# Fitting a minibinder to a sugar isomerase domain

How can a small protein cover a greasy patch while also satisfying the polar groups around it? That is the problem posed by this site on the SIS domain of glutamine--fructose-6-phosphate aminotransferase [isomerizing] from Nostoc sp., where helices bearing aliphatic and aromatic side chains meet a more polar loop. All structures and binding effects here are computed, not measured in a laboratory.

Target: LPENLYTDLEQIHIVACGTSWHAALIGKYLIEQLAGISTQVHYASEYRYAPSPLTSNTLIIGVTQSGETADTLAALAMEKERRQGKEAKYEARLLGITNRPESSLLSHLVPNIISTLAGIEIGVLATKTFTAQLMAFYALALDLAAHRQT

Starting binder, 94 residues: GDEMEDKLIEILFRVIVAAFKEIRKESEGGDEDDLAVLREMFEAFIEFLIIIFPLDKDDKEELWDAYKDFEDGDFDVDFFIEDLDEILDEFRRR

The binder faces the target with helices 1 and 2. Every substitution is in the binder, and each mutant is made from, and compared with, the best design so far, initially the starting one.

## Mutant 1

Should A18→M with F48→P bind worse than the starting design?

Prediction: Yes, worse. Binder A18 rests on target Y29, and binder F48 on target L134, M135 and Y138. The mutant has no reliable pose, but proline plausibly disrupts helix 2 while removing an aromatic anchor.

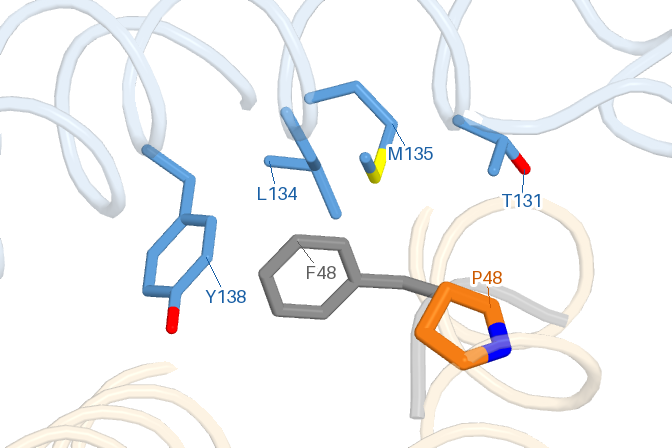
F48→P overlaid on the earlier design's pose near target L134, M135 and Y138, with the old side chain gray, the new orange and target residues blue. Throughout, dashed lines are the polar contacts of just the one model drawn; only those that persist from model to model count as bonds in the text.

## Mutant 2

Does E43→W with E47→K give better predicted affinity?

Prediction: No, poorer. In helix 2, E43 grazes target K128 and E47 hydrogen-bonds to target T131. The new placement is uncertain, though losing two acids near a lysine may be unfavorable.

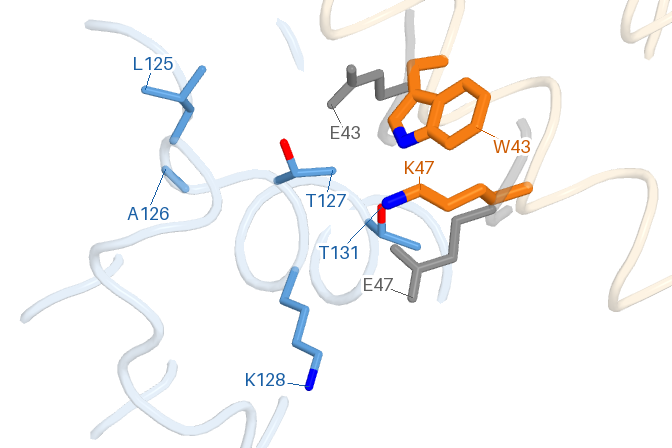
E43→W and E47→K beside target T127, K128 and T131.

## Mutant 3

Do I11→V, E22→H and E71→V leave binding intact?

Prediction: No, they impair it. Binder I11 touches target Q33, and binder E22 meets target L25 and hydrogen-bonds to Y29. E71, in helix 3, has no lasting contact. Without a dependable pose, the cause remains open.

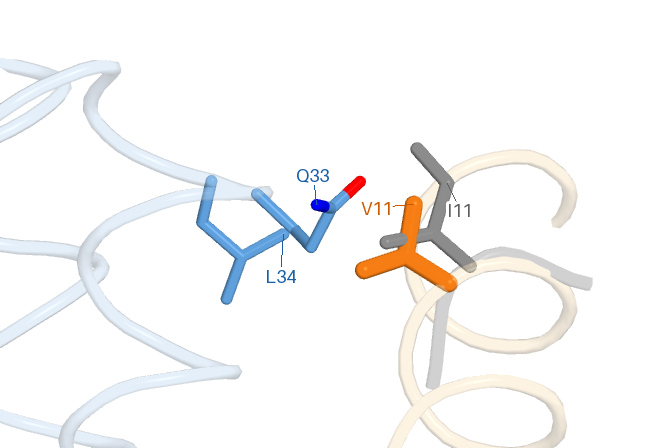
I11→V near target Q33 and L34.

## Mutant 4

If we introduce E26→W and F48→L, should the binder improve?

Prediction: No, expect a decline. Binder E26 lies against target W21. Leucine at 48 stays hydrophobic but may cover less of target L134, M135 and Y138, a guess given the uncertain pose.

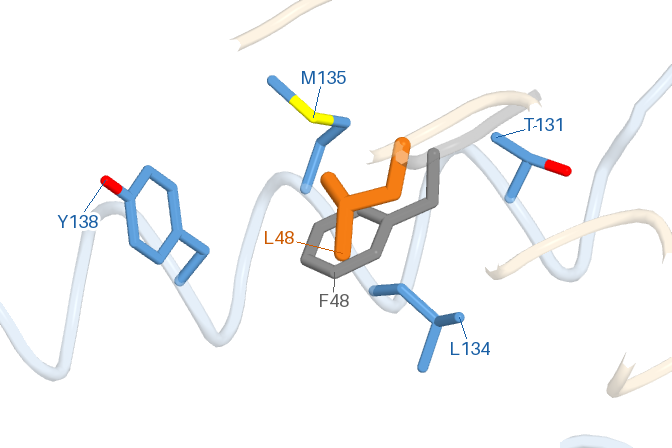
F48→L near target L134, M135 and Y138.

## Mutant 5

Is binding gained or reduced with E22→M and E26→Y?

Prediction: Reduced. These helix 1 glutamates contact target L25, Y29 and W21. Less polar replacements might seem suitable there, but no trustworthy pose emerges to explain the decline.

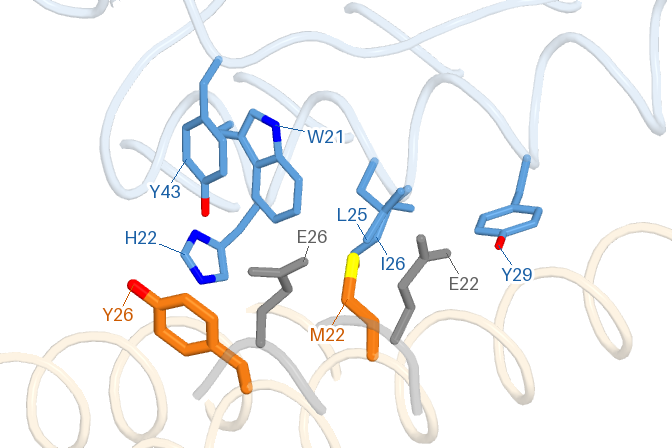
E22→M and E26→Y overlaid on the earlier design's pose near target W21, L25 and Y29.

## Mutant 6

Should L12→S with A44→G bind worse than the best design so far?

Prediction: No, far better, and both carry forward. In helix 1, S12 keeps leucine's contact with target Y138 and adds a hydrogen bond. In helix 2, G44 gives up alanine's packing on target F130 and T131 but retains the backbone hydrogen bond to T131.

Smaller residues may let the helices settle closer. Binder L8 and I16 now reach target L142 and L30, respectively, although binder E22 loses its hydrogen bond to target Y29.

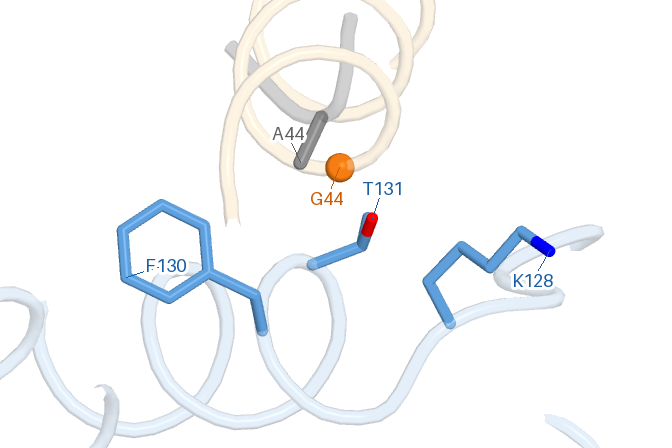
A44→G beside target F130 and T131.

## Mutant 7

Do K7→R, V15→A and A18→R together give better predicted affinity?

Prediction: Yes, better, and all three are kept. In helix 1, A15 touches target Y29, L30 and Q33 as valine did. R18 reaches target Y29, which A18 no longer held steadily, perhaps because its long chain can lie along the ring. Position 7 has no stable contact either way.

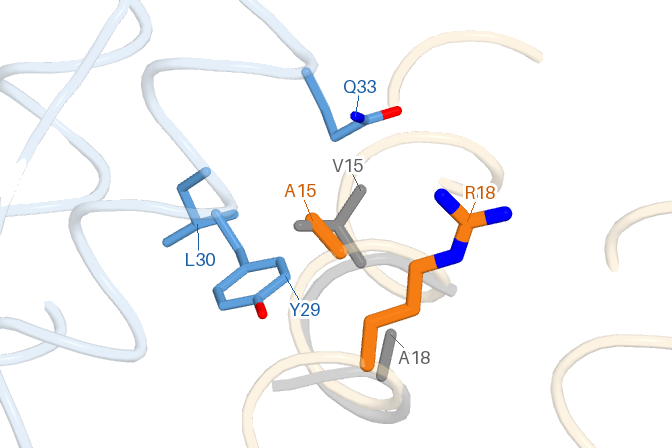
V15→A and A18→R near target Y29, L30 and Q33.

## Mutant 8

Do I23→Y and E40→N leave binding intact?

Prediction: No, they impair it. Binder Y23 keeps isoleucine's contacts with target H22, L25 and I26 and adds a hydrogen bond to H22. However, binder N40 loses glutamate's faint contact with target K128, and binder I11 leaves target Q33 and L34. An extra hydrogen bond does not guarantee a gain.

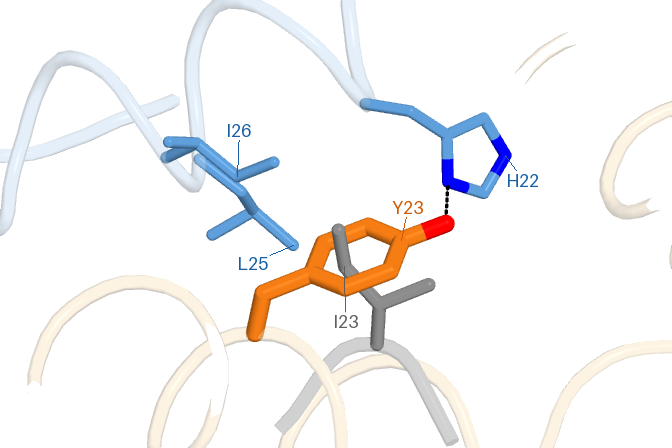
I23→Y near target H22, L25 and I26.

## Mutant 9

If we introduce M41→S and F48→W, should the binder improve?

Prediction: No, expect a steep decline. Binder S41 retains target H22 and F130 and hydrogen-bonds to H22. Binder W48 adds target I26, L30 and T131 to phenylalanine's partners, yet binder S12 loses target Y138 entirely. The larger ring may wedge helix 1 out of position.

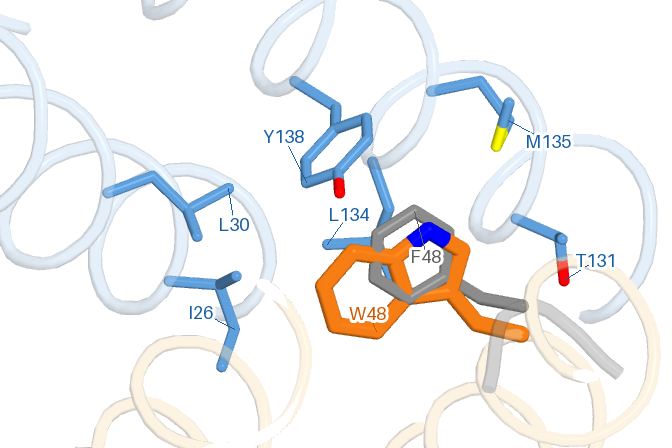
F48→W among target I26, L30, L134, M135 and Y138.

## Mutant 10

Is binding gained or reduced with L8→F and A15→V?

Prediction: Greatly reduced. Binder position 8 trades target L142 for L34, while V15 keeps alanine's partners. Binder S12 loses its hydrogen bond to target Y138, suggesting that added bulk shifts helix 1.

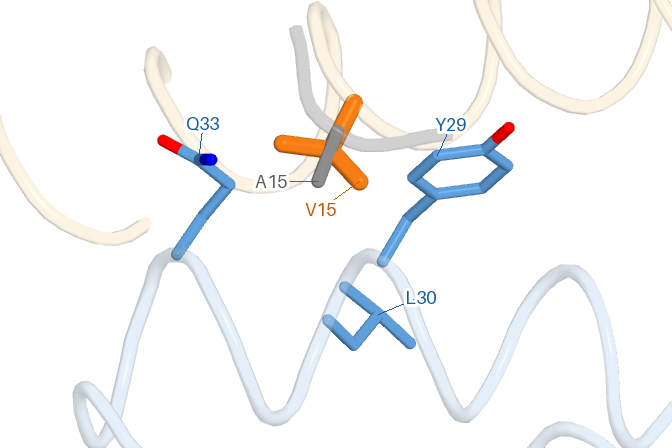
A15→V near target Y29, L30 and Q33.

## Mutant 11

Should L8→I with I16→V bind worse than the best design so far?

Prediction: No, better, and both carry forward. Binder I8 only brushes target L34, Y138 and L142, whereas leucine sat against L142. Binder V16 keeps isoleucine's contact with target L30. These contacts do not explain the gain.

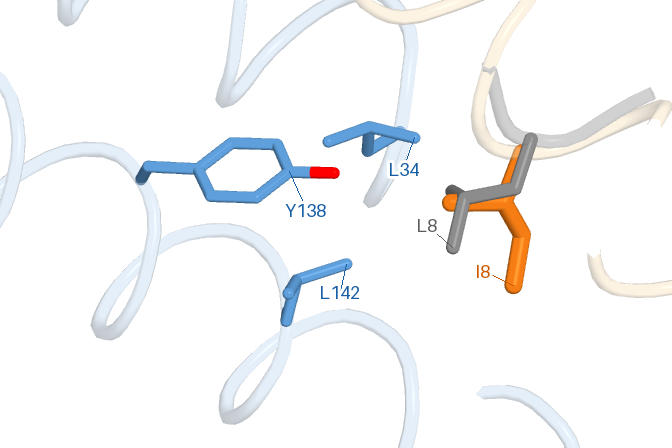
L8→I near target L34, Y138 and L142.

## Mutant 12

Do R18→K, A19→I and G44→A give better predicted affinity?

Prediction: No, much poorer. Beforehand, binder R18 meets target Y29, binder A19 meets target I26 and Y29, and the G44 backbone hydrogen-bonds to target T131. Crowding at 19 or 44 is plausible, but the mutant's pose is too uncertain to tell.

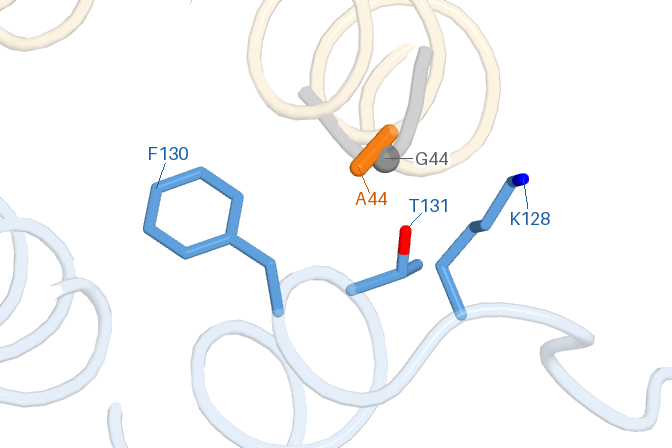
G44→A beside target F130 and T131.

## Mutant 13

Do S12→I, A19→Y and I51→T leave binding intact?

Prediction: No, they severely impair it. Binder I12 adds target L30 to serine's Y138 contact, and T51, like isoleucine, touches target M135. Binder Y19 leaves target Y29 for L25 and H22, hydrogen-bonding to the latter. Bulk may displace helix 1, since its A15 and V16 lose target Q33 and L30, respectively.

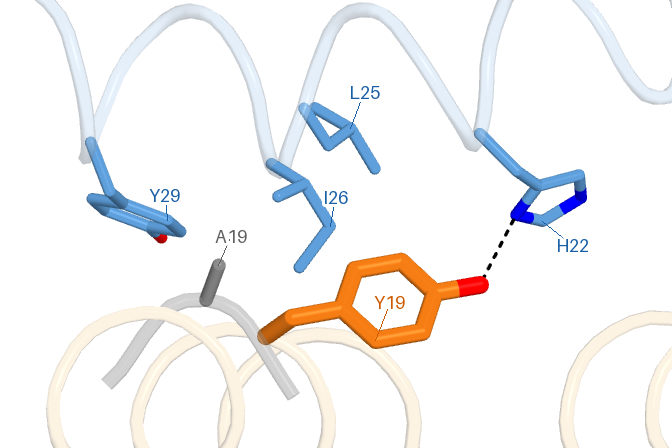
A19→Y near target H22, L25, I26 and Y29.

## Mutant 14

If we introduce E40→V and F45→M, should the binder improve?

Prediction: No, expect a large decline. In helix 2, V40 meets target A126, whereas glutamate skimmed target T129, and M45 keeps phenylalanine's contact with target I26. Binder A15, V16 and A19 each lose a partner, so the rigid ring may have helped support helix 1.

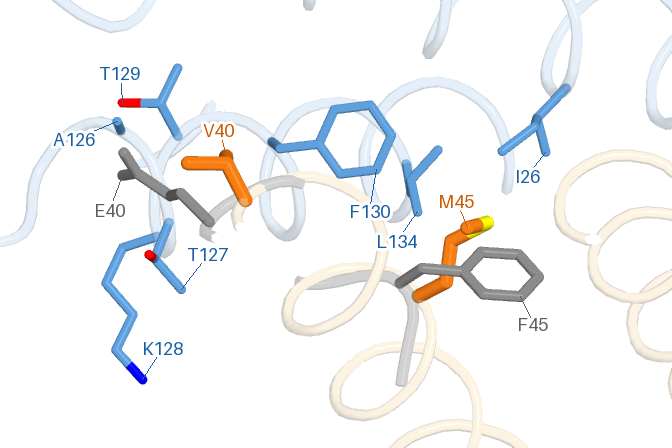
E40→V and F45→M near target I26, A126 and T129.

## Mutant 15

Is binding gained or reduced with A19→G, I23→F and I52→A?

Prediction: Neither; it is about unchanged, and the mutant is not kept. Binder G19 loosens its contact with target I26 and Y29, F23 keeps target H22 but loses I26, and A52 keeps target Y138 but loses M135. Binder V16 newly reaches target I26, perhaps compensating.

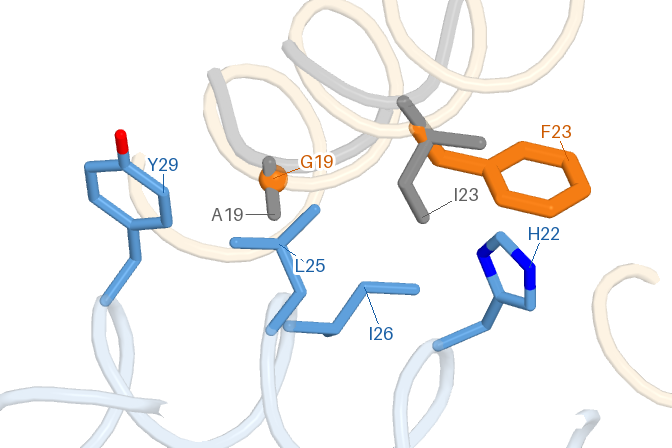
A19→G and I23→F near target H22, I26 and Y29.

## What this target wants

The overall best is mutant 11, carrying K7→R, L8→I, L12→S, V15→A, I16→V, A18→R and A44→G. It has a confidently modelled interface and is predicted to bind far better than the starting design.

Final binder: GDEMEDRIIEISFRAVVRAFKEIRKESEGGDEDDLAVLREMFEGFIEFLIIIFPLDKDDKEELWDAYKDFEDGDFDVDFFIEDLDEILDEFRRR

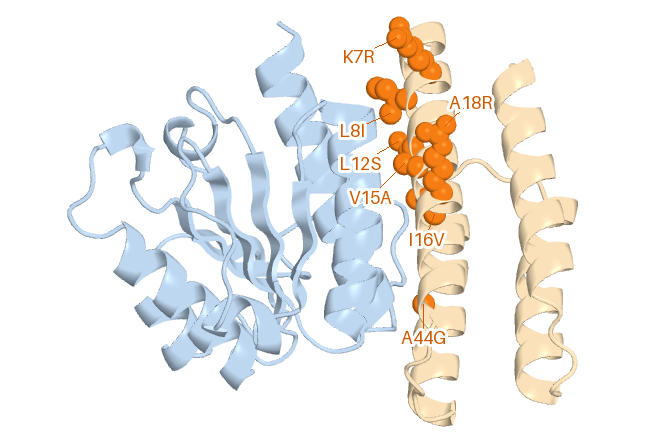
The final complex, with the target pale blue, the binder pale orange and side chains that differ from the start as orange spheres.

Because substitutions always come in groups, preferences at single positions are inferences.

On helix 1, the predictions favor compact residues: S12 against target Y138, and A15, V16 and A19 along target I26, Y29, L30 and Q33. Longer side chains flank them, with binder I11 on target L34, R18 and E22 on target Y29, and I23 on target H22.

On helix 2, they favor glycine at 44 beside target T131, amid larger hydrophobic residues. Binder M41 covers target H22 and F130, F45 meets target I26, and F48, I51 and I52 together cover target L134, M135 and Y138. Acids suit the loop edge, where binder E43 forms a salt bridge with target K128 and E47 hydrogen-bonds to target T127 and T131.

The predictions argue against combinations that enlarge binder positions 12, 15, 19 or 44, replace F45 or F48, or remove both loop-facing acids. They appear to favor a close fit of both helices over simply adding contacts.